A nanobody against the N-terminal domain of zebrafish IGFBP-2A

The surface our nanobody covers is made mostly of loops, with a little helix and a few strand residues. It offers exposed backbone for hydrogen bonds, hydrophobic side chains and several charges. It belongs to the N-terminal domain of insulin-like growth factor-binding protein 2-A from Danio rerio.

Here is the target: MVFRCPSCTAERQAACPMLTETCGEIVREPGCGCCPVCARQEGEQCGVYTPRCSSGLRCYPKPDSELPLELLVQGLGRCGRK

And here is the starting nanobody: QLQLVESGGGLVQAGGSLRLSCTASGSTLIMGWFRQGPGKEREFVASINVASGITYYADSVKGRFTISRDNAKNTLYLQMNSLKSEDTAVYYCAARTQTTPDYFKQHWGKGTRVTVSS

This is the structural model for those sequences.
Amino acid sequence: MVFRCPSCTAERQAACPMLTETCGEIVREPGCGCCPVCARQEGEQCGVYTPRCSSGLRCYPKPDSELPLELLVQGLGRCGRK
Amino acid sequence: QLQLVESGGGLVQAGGSLRLSCTASGSTLIMGWFRQGPGKEREFVASINVASGITYYADSVKGRFTISRDNAKNTLYLQMNSLKSEDTAVYYCAARTQTTPDYFKQHWGKGTRVTVSS
């Protein structure tokens, strides 16, 4: 284990704006930031650099893809049920 | 689930004052006020970080509105002074909670109406 992002403490979140929109679930932004973004919903595109899928969902590459990790790096996955 | 109950809205003359309250049923990370005027989108008014007490204000309300919180009562306040007709809106209390380390929820109250008459 070489690297892990710092926890999103109240102080780190204090620098971030509150969301104006209503969304079902809020996640930390991709990477090590703490600003909130809406989680991706079922069927939405996702990947390594996009917001996480809502709880209960996972980001899947296309079925039968020969290069599934490359598709996820490009943001071409879809959020689906586990 | 977290409940947010606003109160204190009403009819007030321009130049007047009004104090809004919002009581939360549980722990929160940040609380704030938003408003939605007739025919307008919901907009940010003010927020306060629960732990640090640091506050933020929209430019349109700076110097006129004051956000504060009573930690013991878990209650958020918005003191609105020098009210103008453009302050007419439904005011919503909002709060952010953390469900897991990387997952959050932003909760909304039902709103309280403020009408500023000339």
């Amino acid at each position: 284990m070489v690297f892990r992002c710092p926890s999103c403490t109240a102080e780190r979140q204090a620098a971030c704006p509150m969301l104006t929109e209503t969304c079902g679930e809020i996640v930390r932004e991709p990477g090590c930031g703490c600003c909130p973004v809406c989680a991706r919903q079922e069927g939405e595109q996702c990947g390594v650099y996009t917001p996480r899928c809502s709880s209960g969902l996972r980001c899947y590459p296309k079925p039968d893809s020969e290069l599934p990790l490359e598709l996820l790096v490009q943001g071409l996955g879809r959020c689906g049920r586990k | 689930q977290l409940q947010l109950v606003e109160s204190g809205g009403g009819l007030v003359q321009a130049g007047g004052s009004l104090r809004l309250s919002c009581t939360a049923s549980g722990s929160t990370l940040i609380m704030g006020w938003f408003r939605q005027g007739p025919g307008k989108e919901r907009e940010f008014v003010a927020s306060i970080n629960v732990a640090s007490g640091i506050t933020y204000y929209a430019d349109s309300v700076k110097g006129r509105f004051t956000i504060s919180r009573d930690n013991a009562k878990n209650t958020l306040y918005l003191q609105m002074n020098s009210l103008k007709s453009e302050d007419t809106a439904v005011y919503y209390c909002a709060a952010r909670t953390q469900t897991t380390p990387d997952y959050f929820k932003q909760h909304w109250g039902k709103g309280t109406r403020v009408t500023v008459s000339s």

Numbering runs sequentially along each chain, without an antibody scheme. Every structure here is predicted, and every verdict on binding is computed from those models rather than measured.

At the start, binder residues I30, F34, S47 and Q106 gather around the target's M18. Binder F104 lies along the target strand from I26 to R28, while binder D102 forms salt bridges with target R28 and R52. Each mutant is made from, and compared with, the best design so far, which we call the working design.

We begin with Y103M, which ties with the working design in silico. The binder's tyrosine rests against target E25 and V27. The methionine mutant cannot be placed reliably, so we cannot say what replaces those contacts, and we keep the starting sequence.

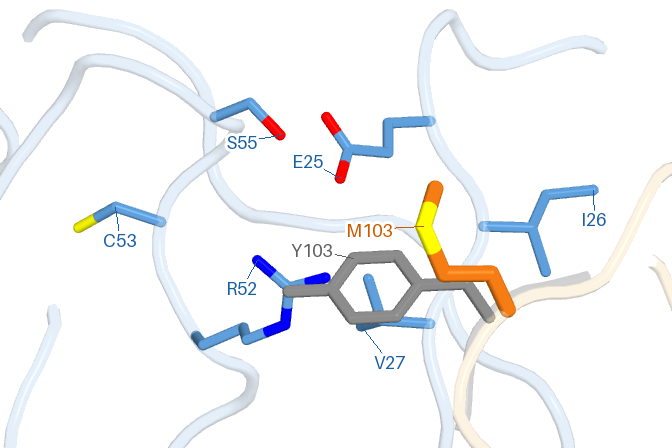
Y103M is shown near target E25, V27 and R52, with the old side chain gray, the new one orange and target residues blue. In every panel, a dashed line is a polar contact in that particular model; the description keeps to bonds found in a majority of the models.

Y56V also leaves predicted binding about level. The tyrosine hydrogen-bonds to the backbone of target A14, whereas the short, nonpolar valine finds no lasting partner. Some other contacts go too, including binder W108 against target T20, apparently at little cost. Y56 stays.

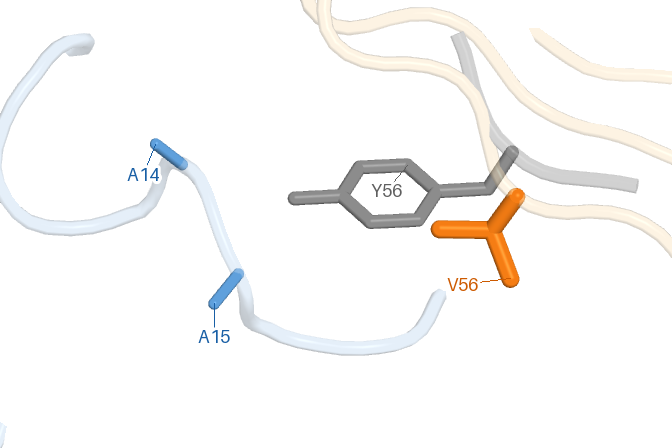
Y56V is shown beside target A14 and A15.

Q106L underperforms in silico and is set aside. Glutamine lies against target M18 and L19 and hydrogen-bonds to the L19 backbone. A leucine side chain cannot make that bond, which may explain the loss, though the mutant's model is too uncertain to confirm it.

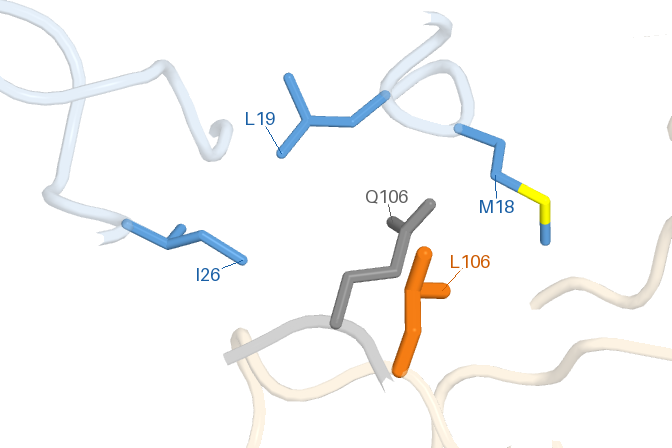
Q106L appears with target M18, L19 and I26.

Q106V is likewise a poorer predicted binder, so glutamine remains. Valine is shorter, branches close to the main chain and has no polar group to offer the backbone of target L19. With no dependable pose, that explanation is again an inference from chemistry.

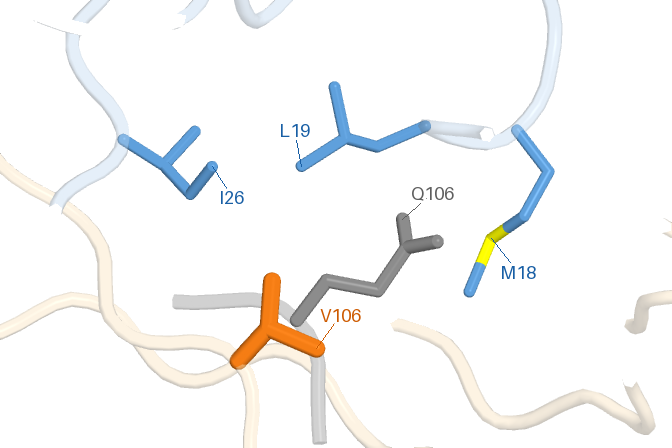
Target M18, L19 and I26 are drawn around Q106V.

Y103N slightly outperforms the working design in silico. Asparagine gives up the tyrosine's packing on target E25 and V27 without settling on a partner. Elsewhere, binder R96 gains a hydrogen bond to the target's Q13 backbone and binder W108 gains one to target T22, while binder D102 loses some contact with target R28 and R52. This mixed exchange offers no clear cause for the small gain. We carry N103 forward.

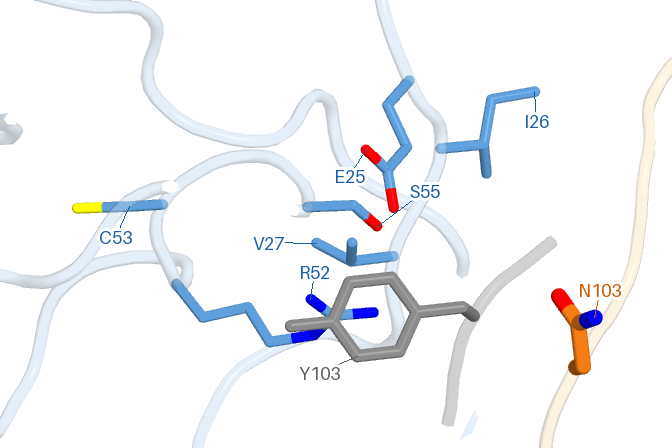
Y103N is shown with target E25, V27, R52 and their neighbours.

Q106L, now tried alongside N103, gives a far poorer predicted binder and is dropped. Once more we remove a glutamine that touches target M18 and bonds to the L19 backbone, and once more the model is unreliable. Seeing a penalty in both backgrounds strengthens the case for a hydrogen-bond donor here.

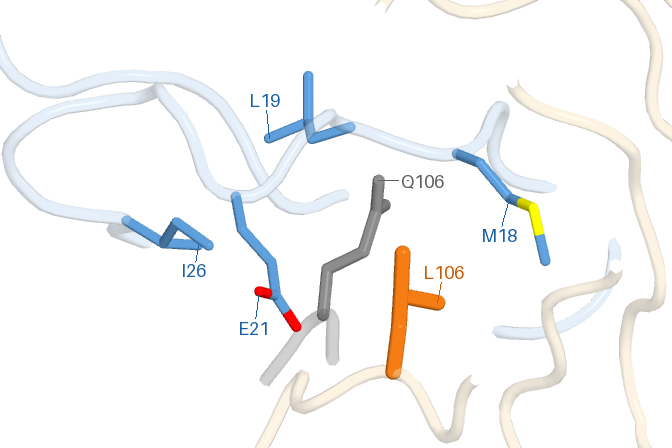
Q106L appears beside target M18, L19, E21 and I26.

With M31I, the nanobody underperforms in silico, and we keep methionine. Binder M31 only grazes target M18, and the isoleucine mutant has no trustworthy pose, so the contacts do not explain this result.

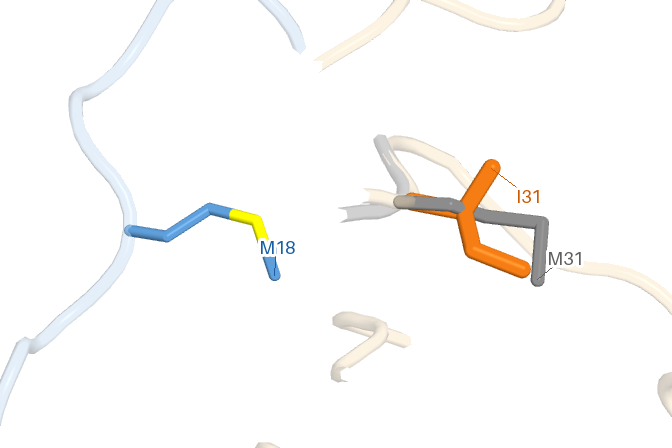
M31I is shown next to target M18.

Q106R is a better predicted binder. Arginine preserves the packing on target M18 and L19 and the bond to the L19 backbone, then reaches further to touch target I26 and hydrogen-bond to the E21 backbone. Its long chain ends in a group rich in donors, which plausibly suits the exposed carbonyls of this loop. Other contacts shift as well: binder F44 meets target M18, while binder F34 leaves target L19. R106 joins the working design.

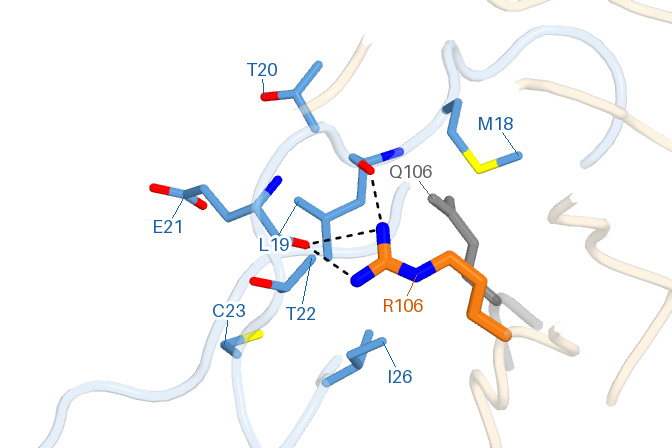
Q106R is drawn with target residues M18 through C23 and I26.

F104D underperforms by a wide margin in silico and is discarded. In the working design, the phenylalanine covers target I26, V27, R28, C34 and P36. Aspartate puts a small, charged group in place of a broad hydrophobic ring. The mutant's placement is uncertain, but lost packing and the cost of burying a charge are likely reasons.

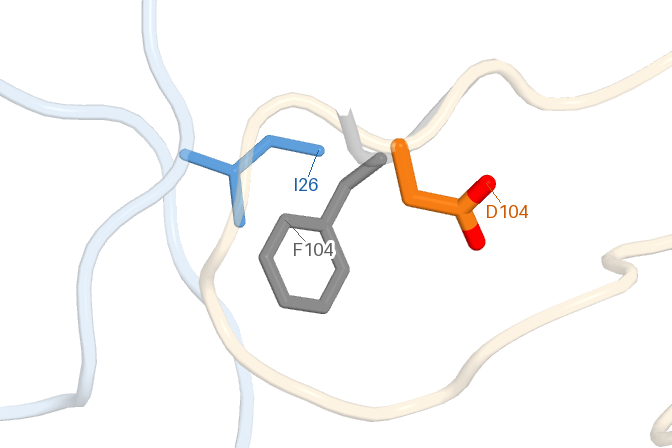
F104D is shown near target I26, with the old binder laid onto the new pose.

R96I gives a far better predicted binder. Arginine hydrogen-bonds to the backbone of target Q13 and touches P36. Isoleucine gives up the bond and packs against both M18 and P36. Nearby, binder I30 gains contact with target C16 and P36, and binder N49 picks up the Q13 backbone, although binder L29, Q98 and T99 lose contacts. A compact hydrophobic residue seems to fit this nonpolar patch better than a long, charged one. We adopt I96.

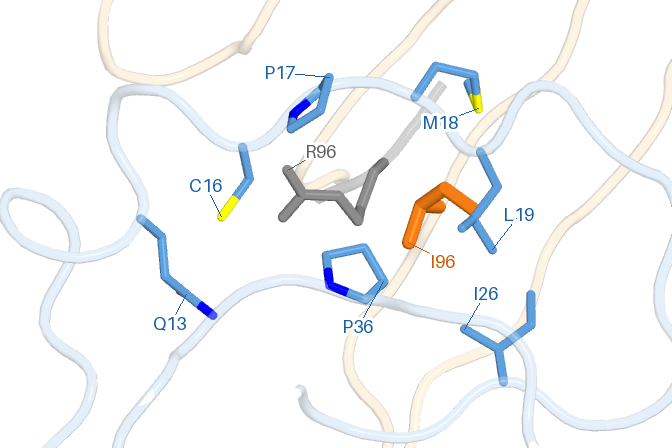
R96I appears among target residues including Q13, C16, M18 and P36.

N103R makes no appreciable difference in silico. By now the asparagine hydrogen-bonds to target R52. Arginine exchanges that for a salt bridge with target E25 and a hydrogen bond to S55, while binder D102 pairs with R52. The added polar contacts bring no net gain, perhaps because water satisfies these groups about as well. N103 stays.

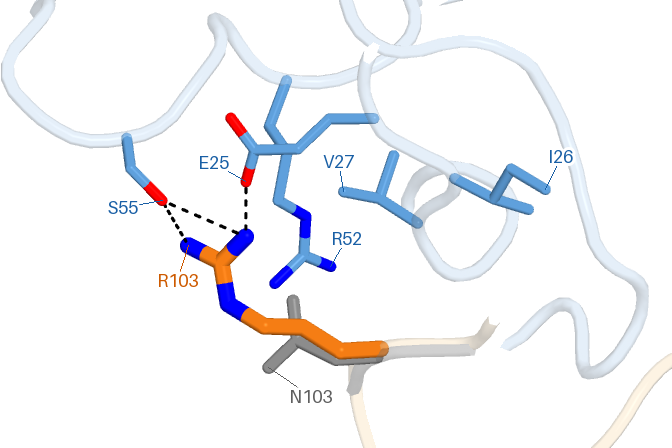
N103R is shown with target E25, I26, V27, R52 and S55.

A94W is a far poorer predicted binder, and we retain alanine. Neither side chain does much directly: alanine brushes target M18, and tryptophan brushes L19. But look at binder I30, which loses its packing on target C16, P17 and M18. The bulky ring probably forces a rearrangement, and new contacts such as binder F34 on target T22 do not appear to compensate.

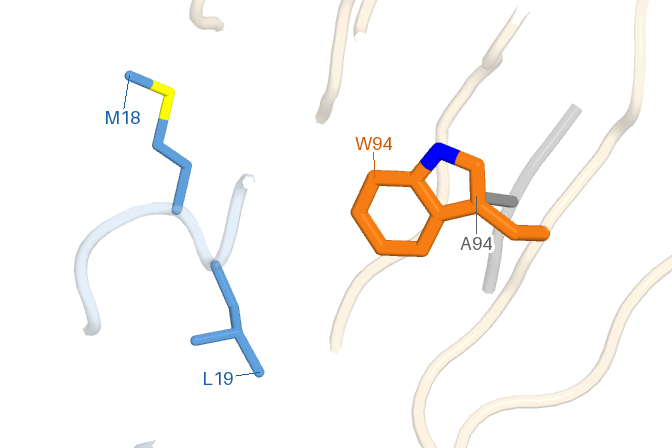
A94W is drawn beside target M18 and L19.

I54T performs on a par with the working design in silico and is not taken up. Isoleucine rests on target A15, whereas the smaller, more polar threonine only skims A14. That packing seems to contribute little.

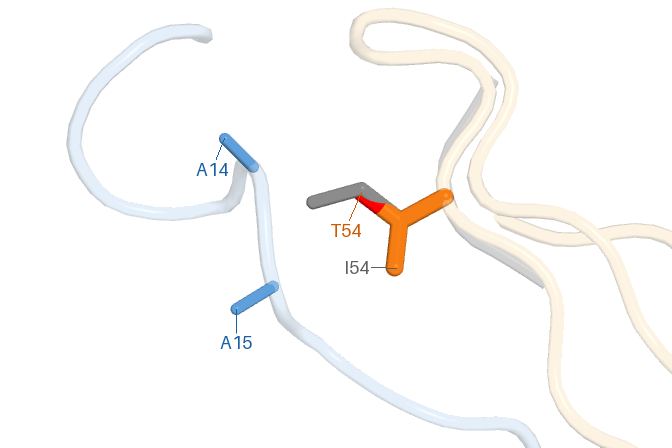
Target A14 and A15 are shown with I54T.

S47Y slightly underperforms in silico. Serine touches target M18, and tyrosine extends the contact to P17. Meanwhile, binder F44 loses M18, and binder I54 and Y56 lose their hold on target A15. The larger ring may gain its contact at its neighbours' expense, so serine remains.

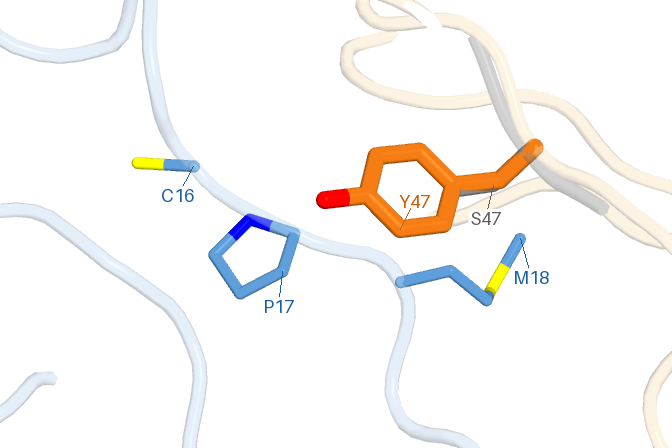
S47Y appears with target C16, P17 and M18.

For I30N, predicted binding is essentially unchanged. Isoleucine spreads over target C16, P17, M18 and P36. Asparagine keeps the M18 contact and hydrogen-bonds to the P17 backbone, while binder L29 takes up P36. These gains may offset the lost packing. We continue with I30.

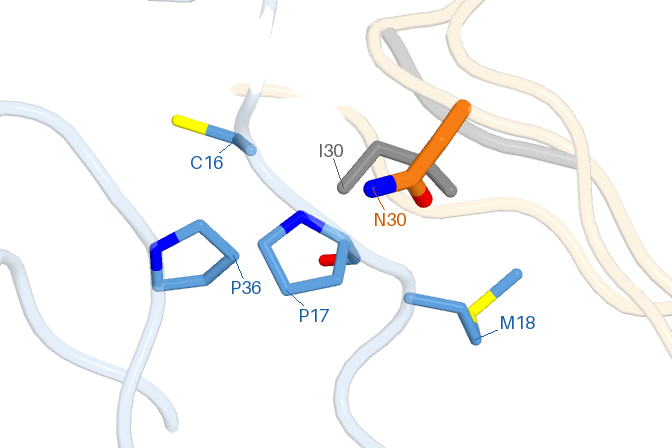
I30N is shown among target C16, P17, M18 and P36.

Y56F is a comparable predicted binder, and the working design stands. Removing the hydroxyl removes a hydrogen bond, now to the backbone of target A15, but the ring still lies on P17 and also meets C16. Together with the earlier valine mutant, this suggests the hydroxyl is dispensable.

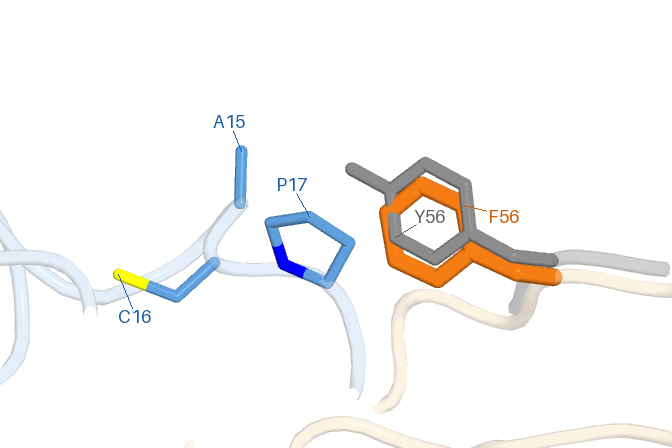
Y56F is drawn next to target A15, C16 and P17.

S52I underperforms in silico and is left behind. Serine both touches target A14 and hydrogen-bonds to its backbone, while isoleucine keeps only the packing. Binder I30 and I96 also lose contact with target P36, so the small polar residue may help seat the surrounding interface.

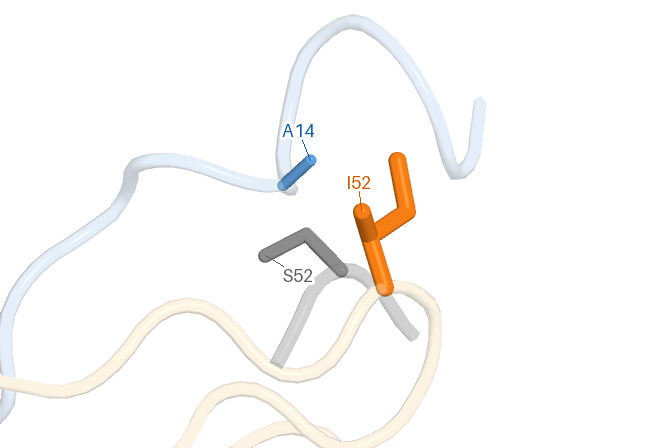
S52I is shown beside target A14.

F104L yields a poorer predicted binder. Leucine retains the backbone-to-backbone hydrogen bond with target I26 and the packing on I26, V27, R28 and P36, but it no longer reaches C35. A new bond from binder N103 to target E25 does not make up the difference. Size and shape seem to matter here as well as hydrophobicity, and we keep F104.

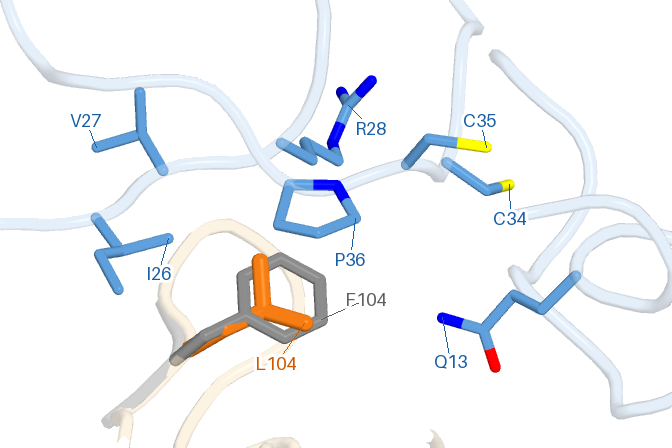
F104L appears with target residues including I26, V27, R28, C35 and P36.

M31W comes out even in silico and is not adopted. Tryptophan, like methionine, makes only glancing contact with target M18, and binder W108 gains packing on target T22. Since isoleucine fares worse here, branching near the backbone might matter more than bulk, though the contacts cannot establish that.

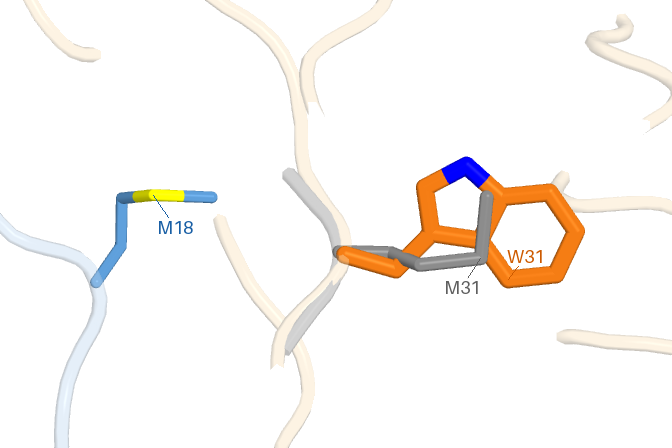
M31W is drawn with target M18.

The best design overall carries Y103N, Q106R and R96I. It is a far better predicted binder than the starting nanobody, and its interface is modelled with confidence.

Here is its sequence: QLQLVESGGGLVQAGGSLRLSCTASGSTLIMGWFRQGPGKEREFVASINVASGITYYADSVKGRFTISRDNAKNTLYLQMNSLKSEDTAVYYCAAITQTTPDNFKRHWGKGTRVTVSS

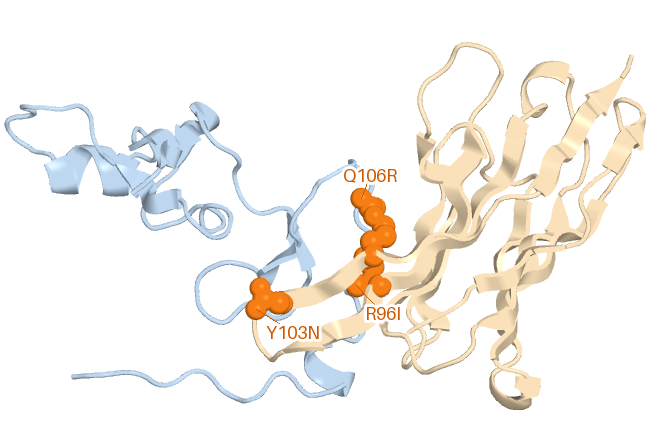
The whole final complex is shown with the target pale blue, the binder pale orange and the side chains that differ from the start as orange spheres.

So what does this target want? The predictions favor compact hydrophobic packing around its M18 and P36, supplied by binder I96 and I30, with F34 and F44 also against M18. Isoleucine in place of arginine at binder position 96 brings the largest single gain. Along the target strand from I26 to R28, they favor phenylalanine at binder position 104, with its backbone bonded to the strand and its ring spread over the adjoining surface.

They also favor side chains that hydrogen-bond to the target's loop backbone. At binder position 106, that means a long donor, with arginine reaching target L19 and E21 and doing better than glutamine. At binder position 52, it means a small serine beside target A14. Binder positions 54, 56 and 103 are more forgiving, with a slight edge for asparagine over tyrosine at 103, and position 30 accepts an asparagine that bonds to the target backbone.

In the binder, the predictions argue against aliphatic replacements at 106 and 52, leucine or especially aspartate at 104, and isoleucine at 31. They also discourage large rings in place of the small residues near target M18, mildly at binder position 47 and strongly at 94, where added bulk comes with the loss of neighbouring contacts.